A glutamate on a strand of the target, glutaredoxin, sat at the centre of the site, with an aspartate nearby and hydrophobic residues on either side. The binder was a nanobody, numbered here sequentially along its chain. All structures and effects on binding came from computational prediction, not from experiments.

Target sequence: MDTIDTIKEQIGNNPVLIYMKGAPNAPQCGFSARAVQALMACGEKFAYVDILQNPDIRTELPKYANWPTFPQLWIDGELVGGSDIIAELHESGELATMIKAVAKA

Starting nanobody: DVQLVESGGGLVQPGGSLRLSCAASGFTSSIRRMGWFRQAPGKEREFIGAIMLRNGFTFYAVSVKGRFTISRDNSKNTLYLQMNSLRPEDTAVYYCAAAVSPGGIHKYFDYWGQGTLVTVSS

Here is the predicted structure of the unmutated complex.
Amino acid sequence: MDTIDTIKEQIGNNPVLIYMKGAPNAPQCGFSARAVQALMACGEKFAYVDILQNPDIRTELPKYANWPTFPQLWIDGELVGGSDIIAELHESGELATMIKAVAKA
Amino acid sequence: DVQLVESGGGLVQPGGSLRLSCAASGFTSSIRRMGWFRQAPGKEREFIGAIMLRNGFTFYAVSVKGRFTISRDNSKNTLYLQMNSLRPEDTAVYYCAAAVSPGGIHKYFDYWGQGTLVTVSS
């Protein structure tokens, strides 16, 4: 299965998915740390992919997503954004609302 | 291809309300997101808000949150922007946009309408 098919499968099978540098308990970059901290504060389950351990995904996902940087938050099959947008949604309470809505499905 | 046509613009007094419409036609089944942008004279195009069509989630720029509401007519591929408590700084050409590609909620829209002018003035 090629890398794009893998990405589509990950995004399709996981209602909340973050692509990040490192893992939630050990983020490897400040942007990833900020983003995943906001996600964890929502109190719901989410999936992640550590792109440092998945170099093919690190290379191909930016092309597929039209989004050149990490982290990338995908909710319900759609790219929401990166660190700045995640922070904005968290500050407004909208991130928690979105995460809780898809977690109940 | 997708075609977008905005309507509903006009002159309104401060504190007033106005509802914009955006009719989508063509290959509309491929649309993932729709949104509204505006451009005042001499300024860059500004994101107003968007809706993800799969789940109905909406997002708004801080400058319009609480005053503007995005909705859609499920049967007619029409996007609406309800604008309340209008201020002179809301004067701009308002554009409807649609995305068929991934690209984040506020970026990388593939199709754009021609715009409709909203003027907020005494």

## Mutant 1

Arg54Asn in CDR2 was combined with Gly104His and Ile105Val in CDR3. Arg54 had formed a salt bridge with target Asp76, Gly104 had grazed target Trp67, and Ile105 had shared a backbone hydrogen bond with target Val80. The mutant was predicted to bind more strongly than the start and became the best design so far.

Asn54 kept a hydrogen bond to the Asp76 backbone, His104 rested against target Trp67 and Gly81, and Val105 paired backbones with target Leu79 while touching Val80. Filling the space beside Trp67 plausibly helped, although no substitution was tested alone.

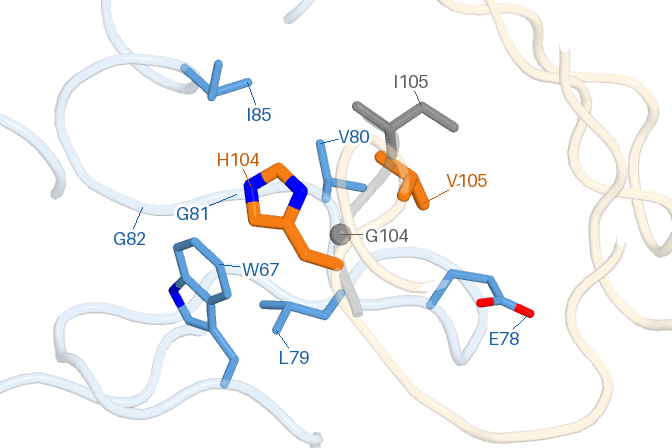
Gly104His and Ile105Val (old side chains gray, new orange) beside target Trp67, Leu79 and Val80 (blue). Dashes in these pictures mark polar contacts in a single prediction; the description keeps to bonds found in a majority of the models.

## Mutant 2

His104Leu and Val105Tyr replaced the CDR3 residues lying against target Trp67 and Val80. Relative to mutant 1, they greatly weakened the modelled association. No reliable binding mode emerged, so contacts could not explain the loss.

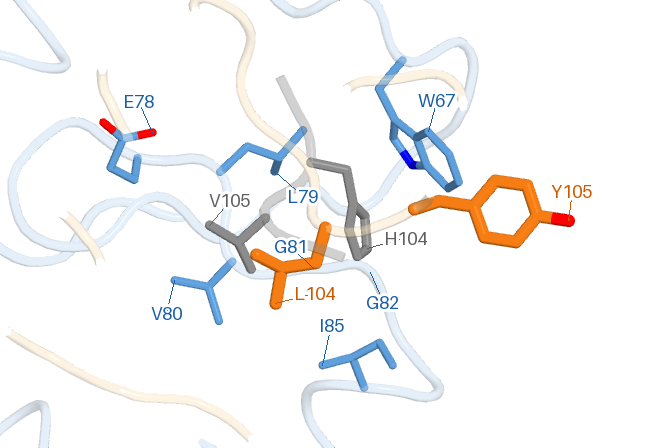
His104Leu and Val105Tyr overlaid on the earlier pose, near target Trp67 and Val80.

## Mutant 3

Pro102Lys and His104Arg changed the CDR3 proline touching target Tyr64 and Trp74 and the histidine on target Trp67. Predicted binding deteriorated sharply, and the nanobody's placement became uncertain. Proline restricts the backbone, so its removal may have loosened the loop.

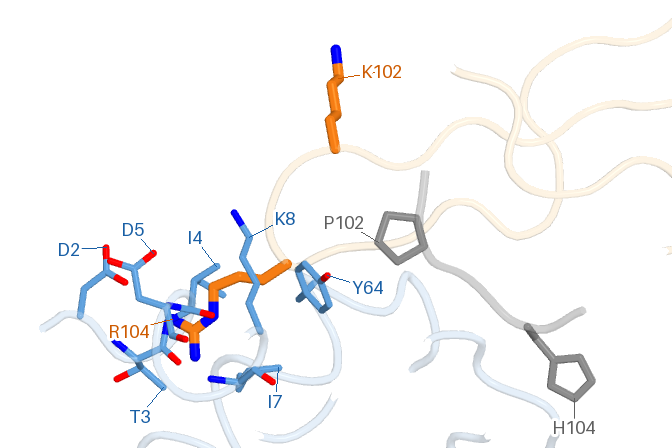
Pro102Lys and His104Arg overlaid on the earlier pose, with target Ile4, Ile7 and Tyr64.

## Mutant 4

Arg32Lys in CDR1 accompanied His104Ile and Val105Trp. Arg32 had formed a salt bridge with the target's central glutamate, Glu78, while the other two had touched target Trp67 and Val80. Binding was expected to be about on par with mutant 1, which was retained.

Ile104 contacted target Trp67, Leu79, Gly81 and Ile85, and Trp105 reached target Val80, Ile85 and Met98. Lys32 only brushed Glu78, and binder Arg33 also lost its salt bridge there. Added hydrophobic contact may have offset the lost charge pairing.

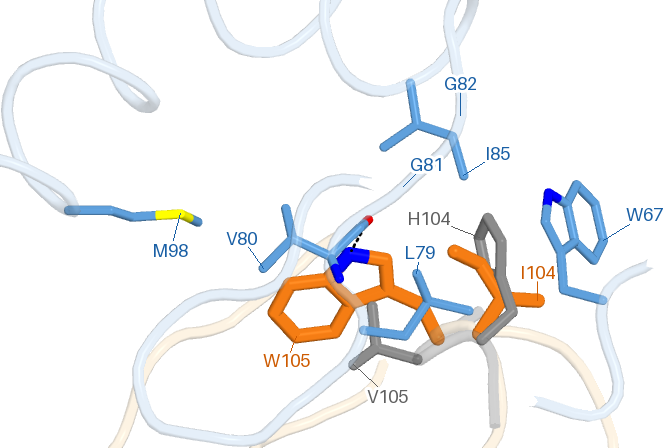
His104Ile and Val105Trp among target Trp67, Val80, Ile85 and Met98.

## Mutant 5

Arg32Leu, Met52Leu and Pro102Arg altered two partners of target Glu78 and the proline beside target Tyr64 and Trp74. The computed association was much weaker than for mutant 1, with no dependable pose. Leucine cannot form a salt bridge, which may have compounded the loss of proline.

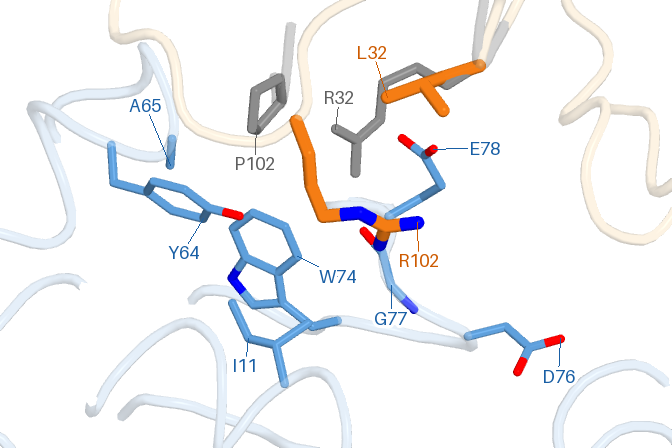
Arg32Leu and Pro102Arg overlaid on the earlier pose, near target Tyr64, Trp74 and Glu78.

## Mutant 6

Arg32Gln and Pro102Leu placed neutral side chains at the contacts with target Glu78 and with target Tyr64 and Trp74. Predicted binding fell far below that of mutant 1, and the interface was unresolved. A polar glutamine and a hydrophobic leucine apparently could not jointly replace the charge and the rigid ring.

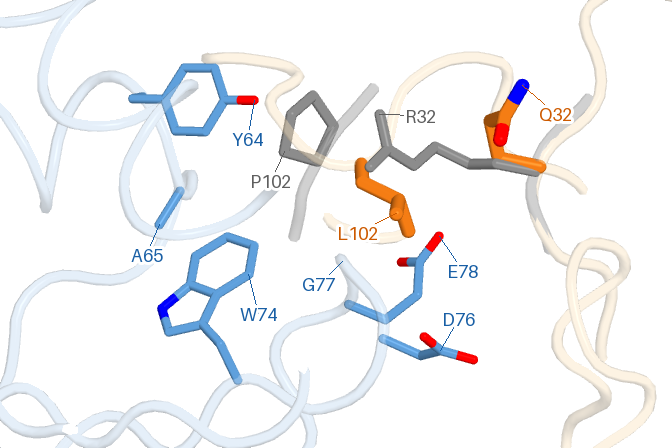
Arg32Gln and Pro102Leu overlaid on the earlier pose, near target Tyr64, Trp74 and Glu78.

## Mutant 7

Arg33Gly, Asn55Gln and Ser101Asp spanned all three CDRs. Arg33 had paired with target Glu78, Asn55 had hydrogen-bonded to target Asp76, and Ser101 had skimmed target Asn66. The mutant was predicted to bind far more weakly than the best design so far and could not be placed reliably. Removing a positive charge while adding a negative one probably suited this acidic patch poorly.

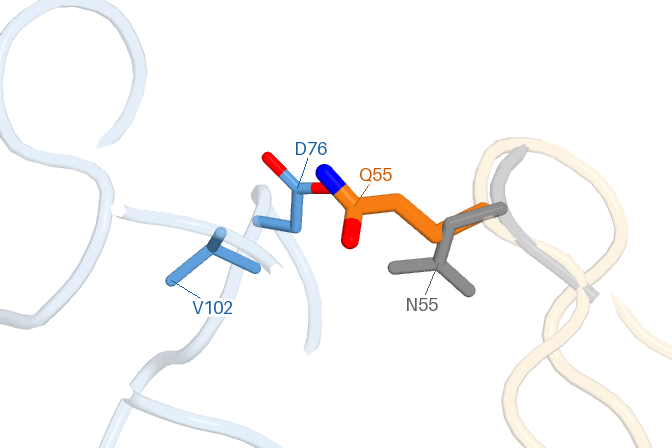
Asn55Gln overlaid on the earlier pose, beside target Asp76 and Val102.

## Mutant 8

Arg32Tyr, Met52Ser and His104Lys replaced two residues on target Glu78 and one on target Trp67. Relative to mutant 1, they severely weakened the modelled association. The new contacts were uncertain, but stripping charge and packing from around Glu78 may have contributed.

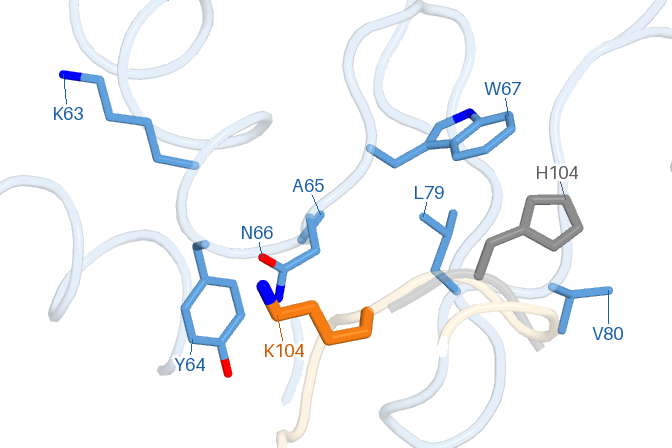
His104Lys overlaid on the earlier pose, near target Trp67 and Leu79.

## Mutant 9

Asn54Asp, Thr58Ser and Tyr108His changed residues that had, respectively, hydrogen-bonded to target Asp76, grazed target Met98 and leaned on target Asn66. Computed binding deteriorated steeply from mutant 1, leaving no trustworthy pose. Repulsion between binder Asp54 and target Asp76 was one possible cause.

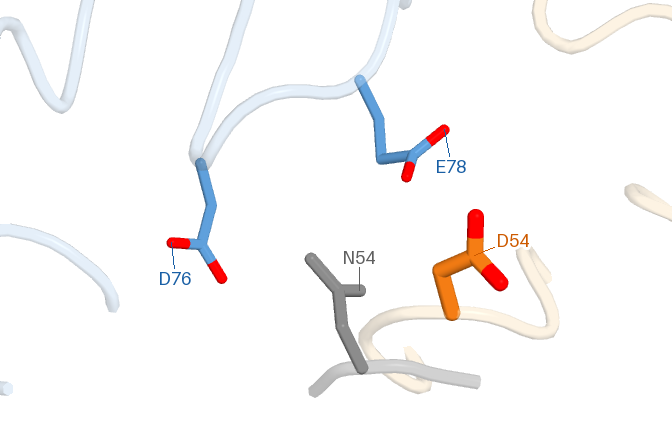
Asn54Asp beside target Asp76 and Glu78.

## Mutant 10

Asn55Asp, Pro102Leu and Gly103His altered a partner of target Asp76, the proline on target Tyr64, and a glycine lightly touching target Ala65, Glu78 and Leu79. Binding was expected to be much weaker than for mutant 1, and no clear arrangement emerged. Both charge repulsion and a distorted CDR3 were plausible.

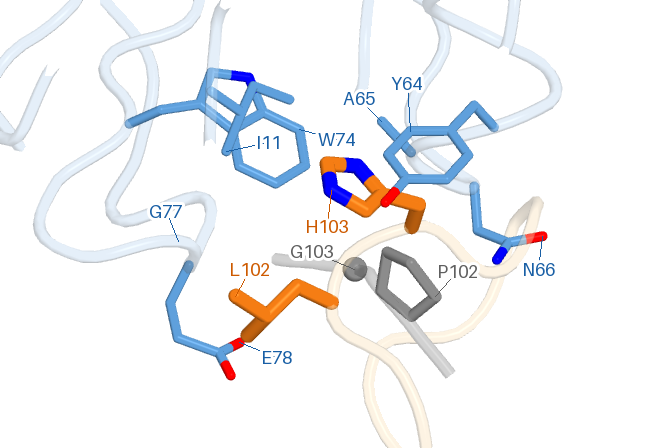
Pro102Leu and Gly103His overlaid on the earlier pose, near target Tyr64, Trp74 and Glu78.

## Mutant 11

Arg33Lys, Lys107Leu and Tyr108Gly replaced residues contacting target Glu78, Trp67 and Asn66, respectively. They greatly weakened the predicted association relative to mutant 1, leaving the pose in doubt. Lysine may have mimicked arginine poorly, or CDR3 may have missed the tyrosine's bulk.

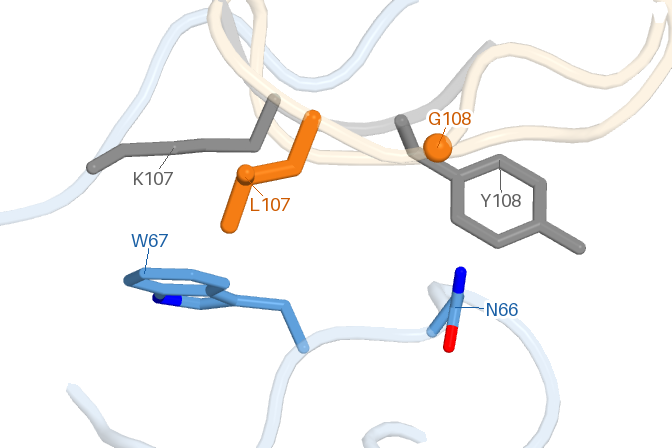
Lys107Leu and Tyr108Gly beside target Asn66 and Trp67.

## Mutant 12

Arg33Phe and Gly103His put rings in place of an arginine paired with target Glu78 and a glycine close to the same strand. Against mutant 1, modelled binding deteriorated heavily, with no settled pose. The lost charge or crowding at the strand could have been responsible.

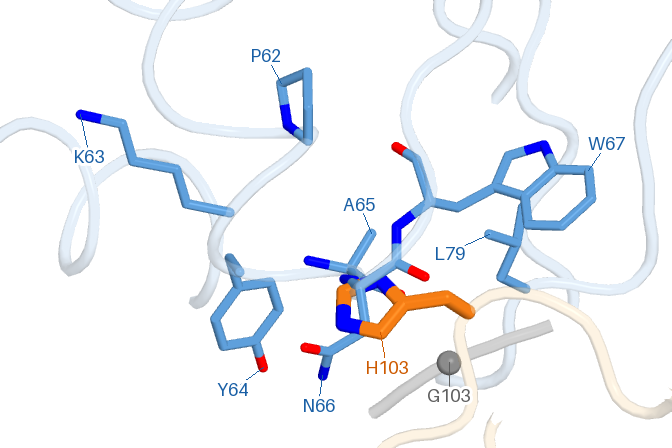
Gly103His overlaid on the earlier pose, near target Ala65, Trp67 and Leu79.

## Mutant 13

Asn54Arg and His104Gly restored the starting residues facing target Asp76 and Trp67, while Lys107Arg changed another Trp67 contact. The mutant was predicted to bind far less well than mutant 1. Its contacts could not be assigned, though glycine presumably reopened the space beside Trp67.

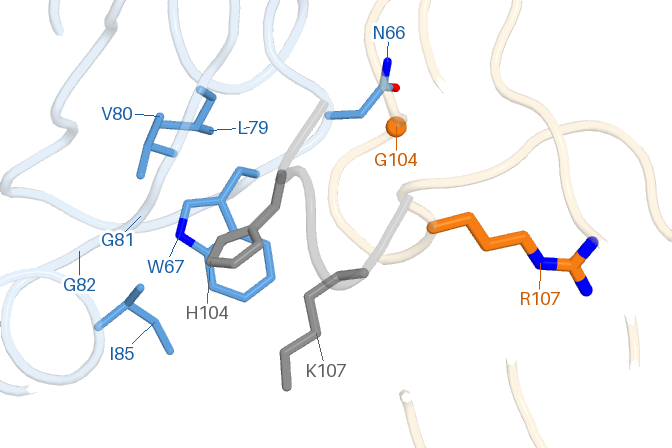
His104Gly and Lys107Arg overlaid on the earlier pose, near target Asn66 and Trp67.

## Mutant 14

Asn55Tyr and His106Arg replaced the CDR2 residue hydrogen-bonded to target Asp76 and the CDR3 residue against target Ile85. Relative to mutant 1, they strengthened the computed association, and both were carried forward.

Tyr55 lay against target Asp76, Ala101, Val102 and Ala105, while Arg106 still touched Ile85. Binder Gly103 gained hydrogen bonds to target Glu78 and Leu79, although binder Pro102 lost one to target Asn66. The ring's broader packing at the end of the target's helix likely helped, but its effect was not separated from that of Arg106.

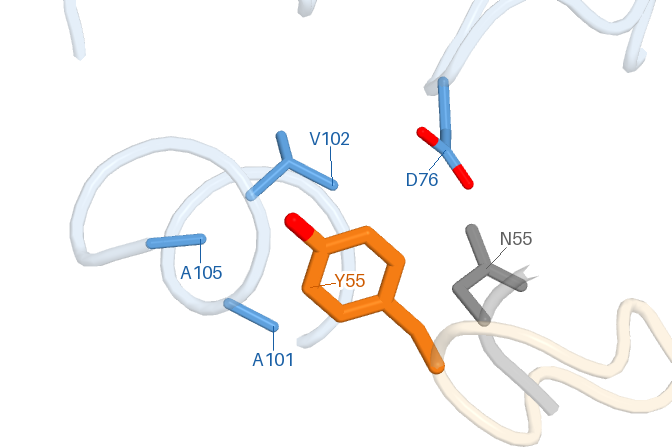
Asn55Tyr beside target Asp76, Ala101, Val102 and Ala105.

## Mutant 15

Tyr55Arg and His104Gly removed the ring at that helix end and the ring now on target Trp67 and Leu79. Predicted binding dropped far below that of mutant 14. No credible pose remained, perhaps because two packing contacts were disturbed at once.

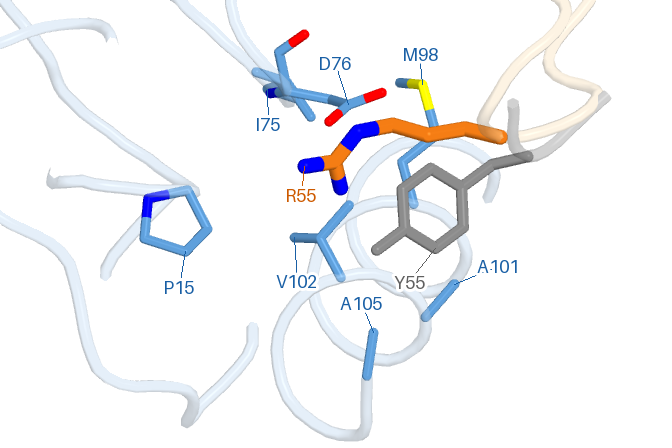
Tyr55Arg overlaid on the earlier pose, near target Asp76, Ala101 and Val102.

## Mutant 16

Tyr55Phe and His104Gly changed the same two contacts, this time keeping a ring at position 55. The mutant was expected to bind much more weakly than mutant 14.

Phe55 packed only against target Asp76, Gly104 scarcely reached the target, and binder Arg33 lost its salt bridge, despite some new packing by binder Phe59 and Pro102. Every return to Gly104 fared badly, which suggested that this position needed a side chain, though the missing tyrosine hydroxyl may also have mattered.

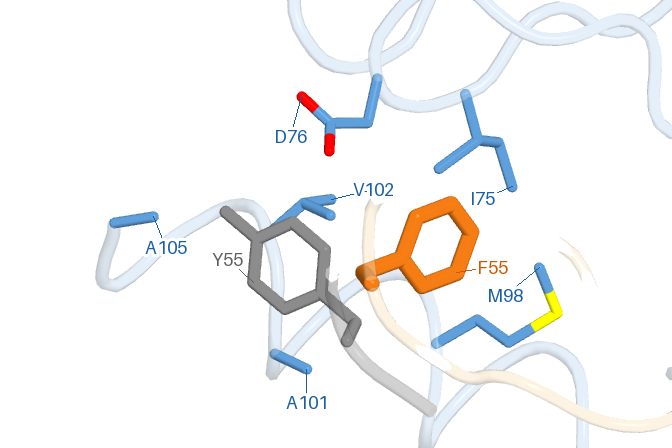
Tyr55Phe with target Asp76, Ala101 and Val102.

## What the target favored

Mutant 14 was the best design overall and was predicted to bind far better than the start. It carried Arg54Asn, Asn55Tyr, Gly104His, Ile105Val and His106Arg.

Final nanobody: DVQLVESGGGLVQPGGSLRLSCAASGFTSSIRRMGWFRQAPGKEREFIGAIMLNYGFTFYAVSVKGRFTISRDNSKNTLYLQMNSLRPEDTAVYYCAAAVSPGHVRKYFDYWGQGTLVTVSS

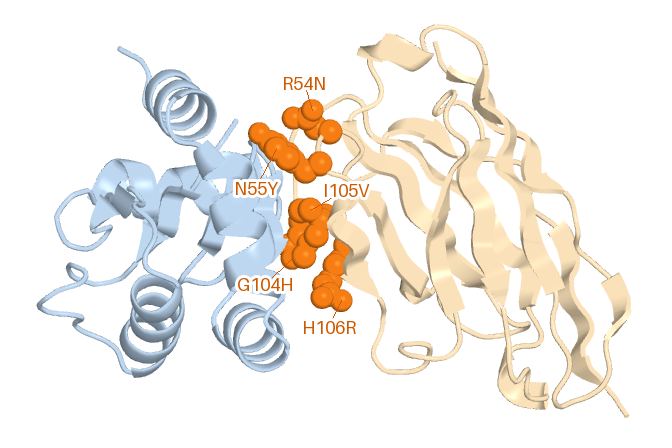
The final complex, with the target pale blue, the binder pale orange and side chains differing from the start as orange spheres.

The predictions favored positive or hydrogen-bonding partners for the target's acids: binder Arg32 and Arg33 at Glu78, Asn54 at Asp76, and framework Lys65 at Glu94. Binder aromatics at 55, 57 and 59 covered target Val80, Met98, Ala101 and Val102. In CDR3, Gly103 and Val105 paired backbones with target Leu79, and His104 filled the space beside target Trp67. Isoleucine at 104 with tryptophan at 105 was tolerated, even without the Glu78 salt bridges.

Because substitutions always came in groups, the warnings were tentative. The predictions disfavored mutants that replaced binder Pro102, Gly103 or Arg33, removed the charge at 32, put aspartate at 54 or 55, or placed glycine, lysine or arginine at 104.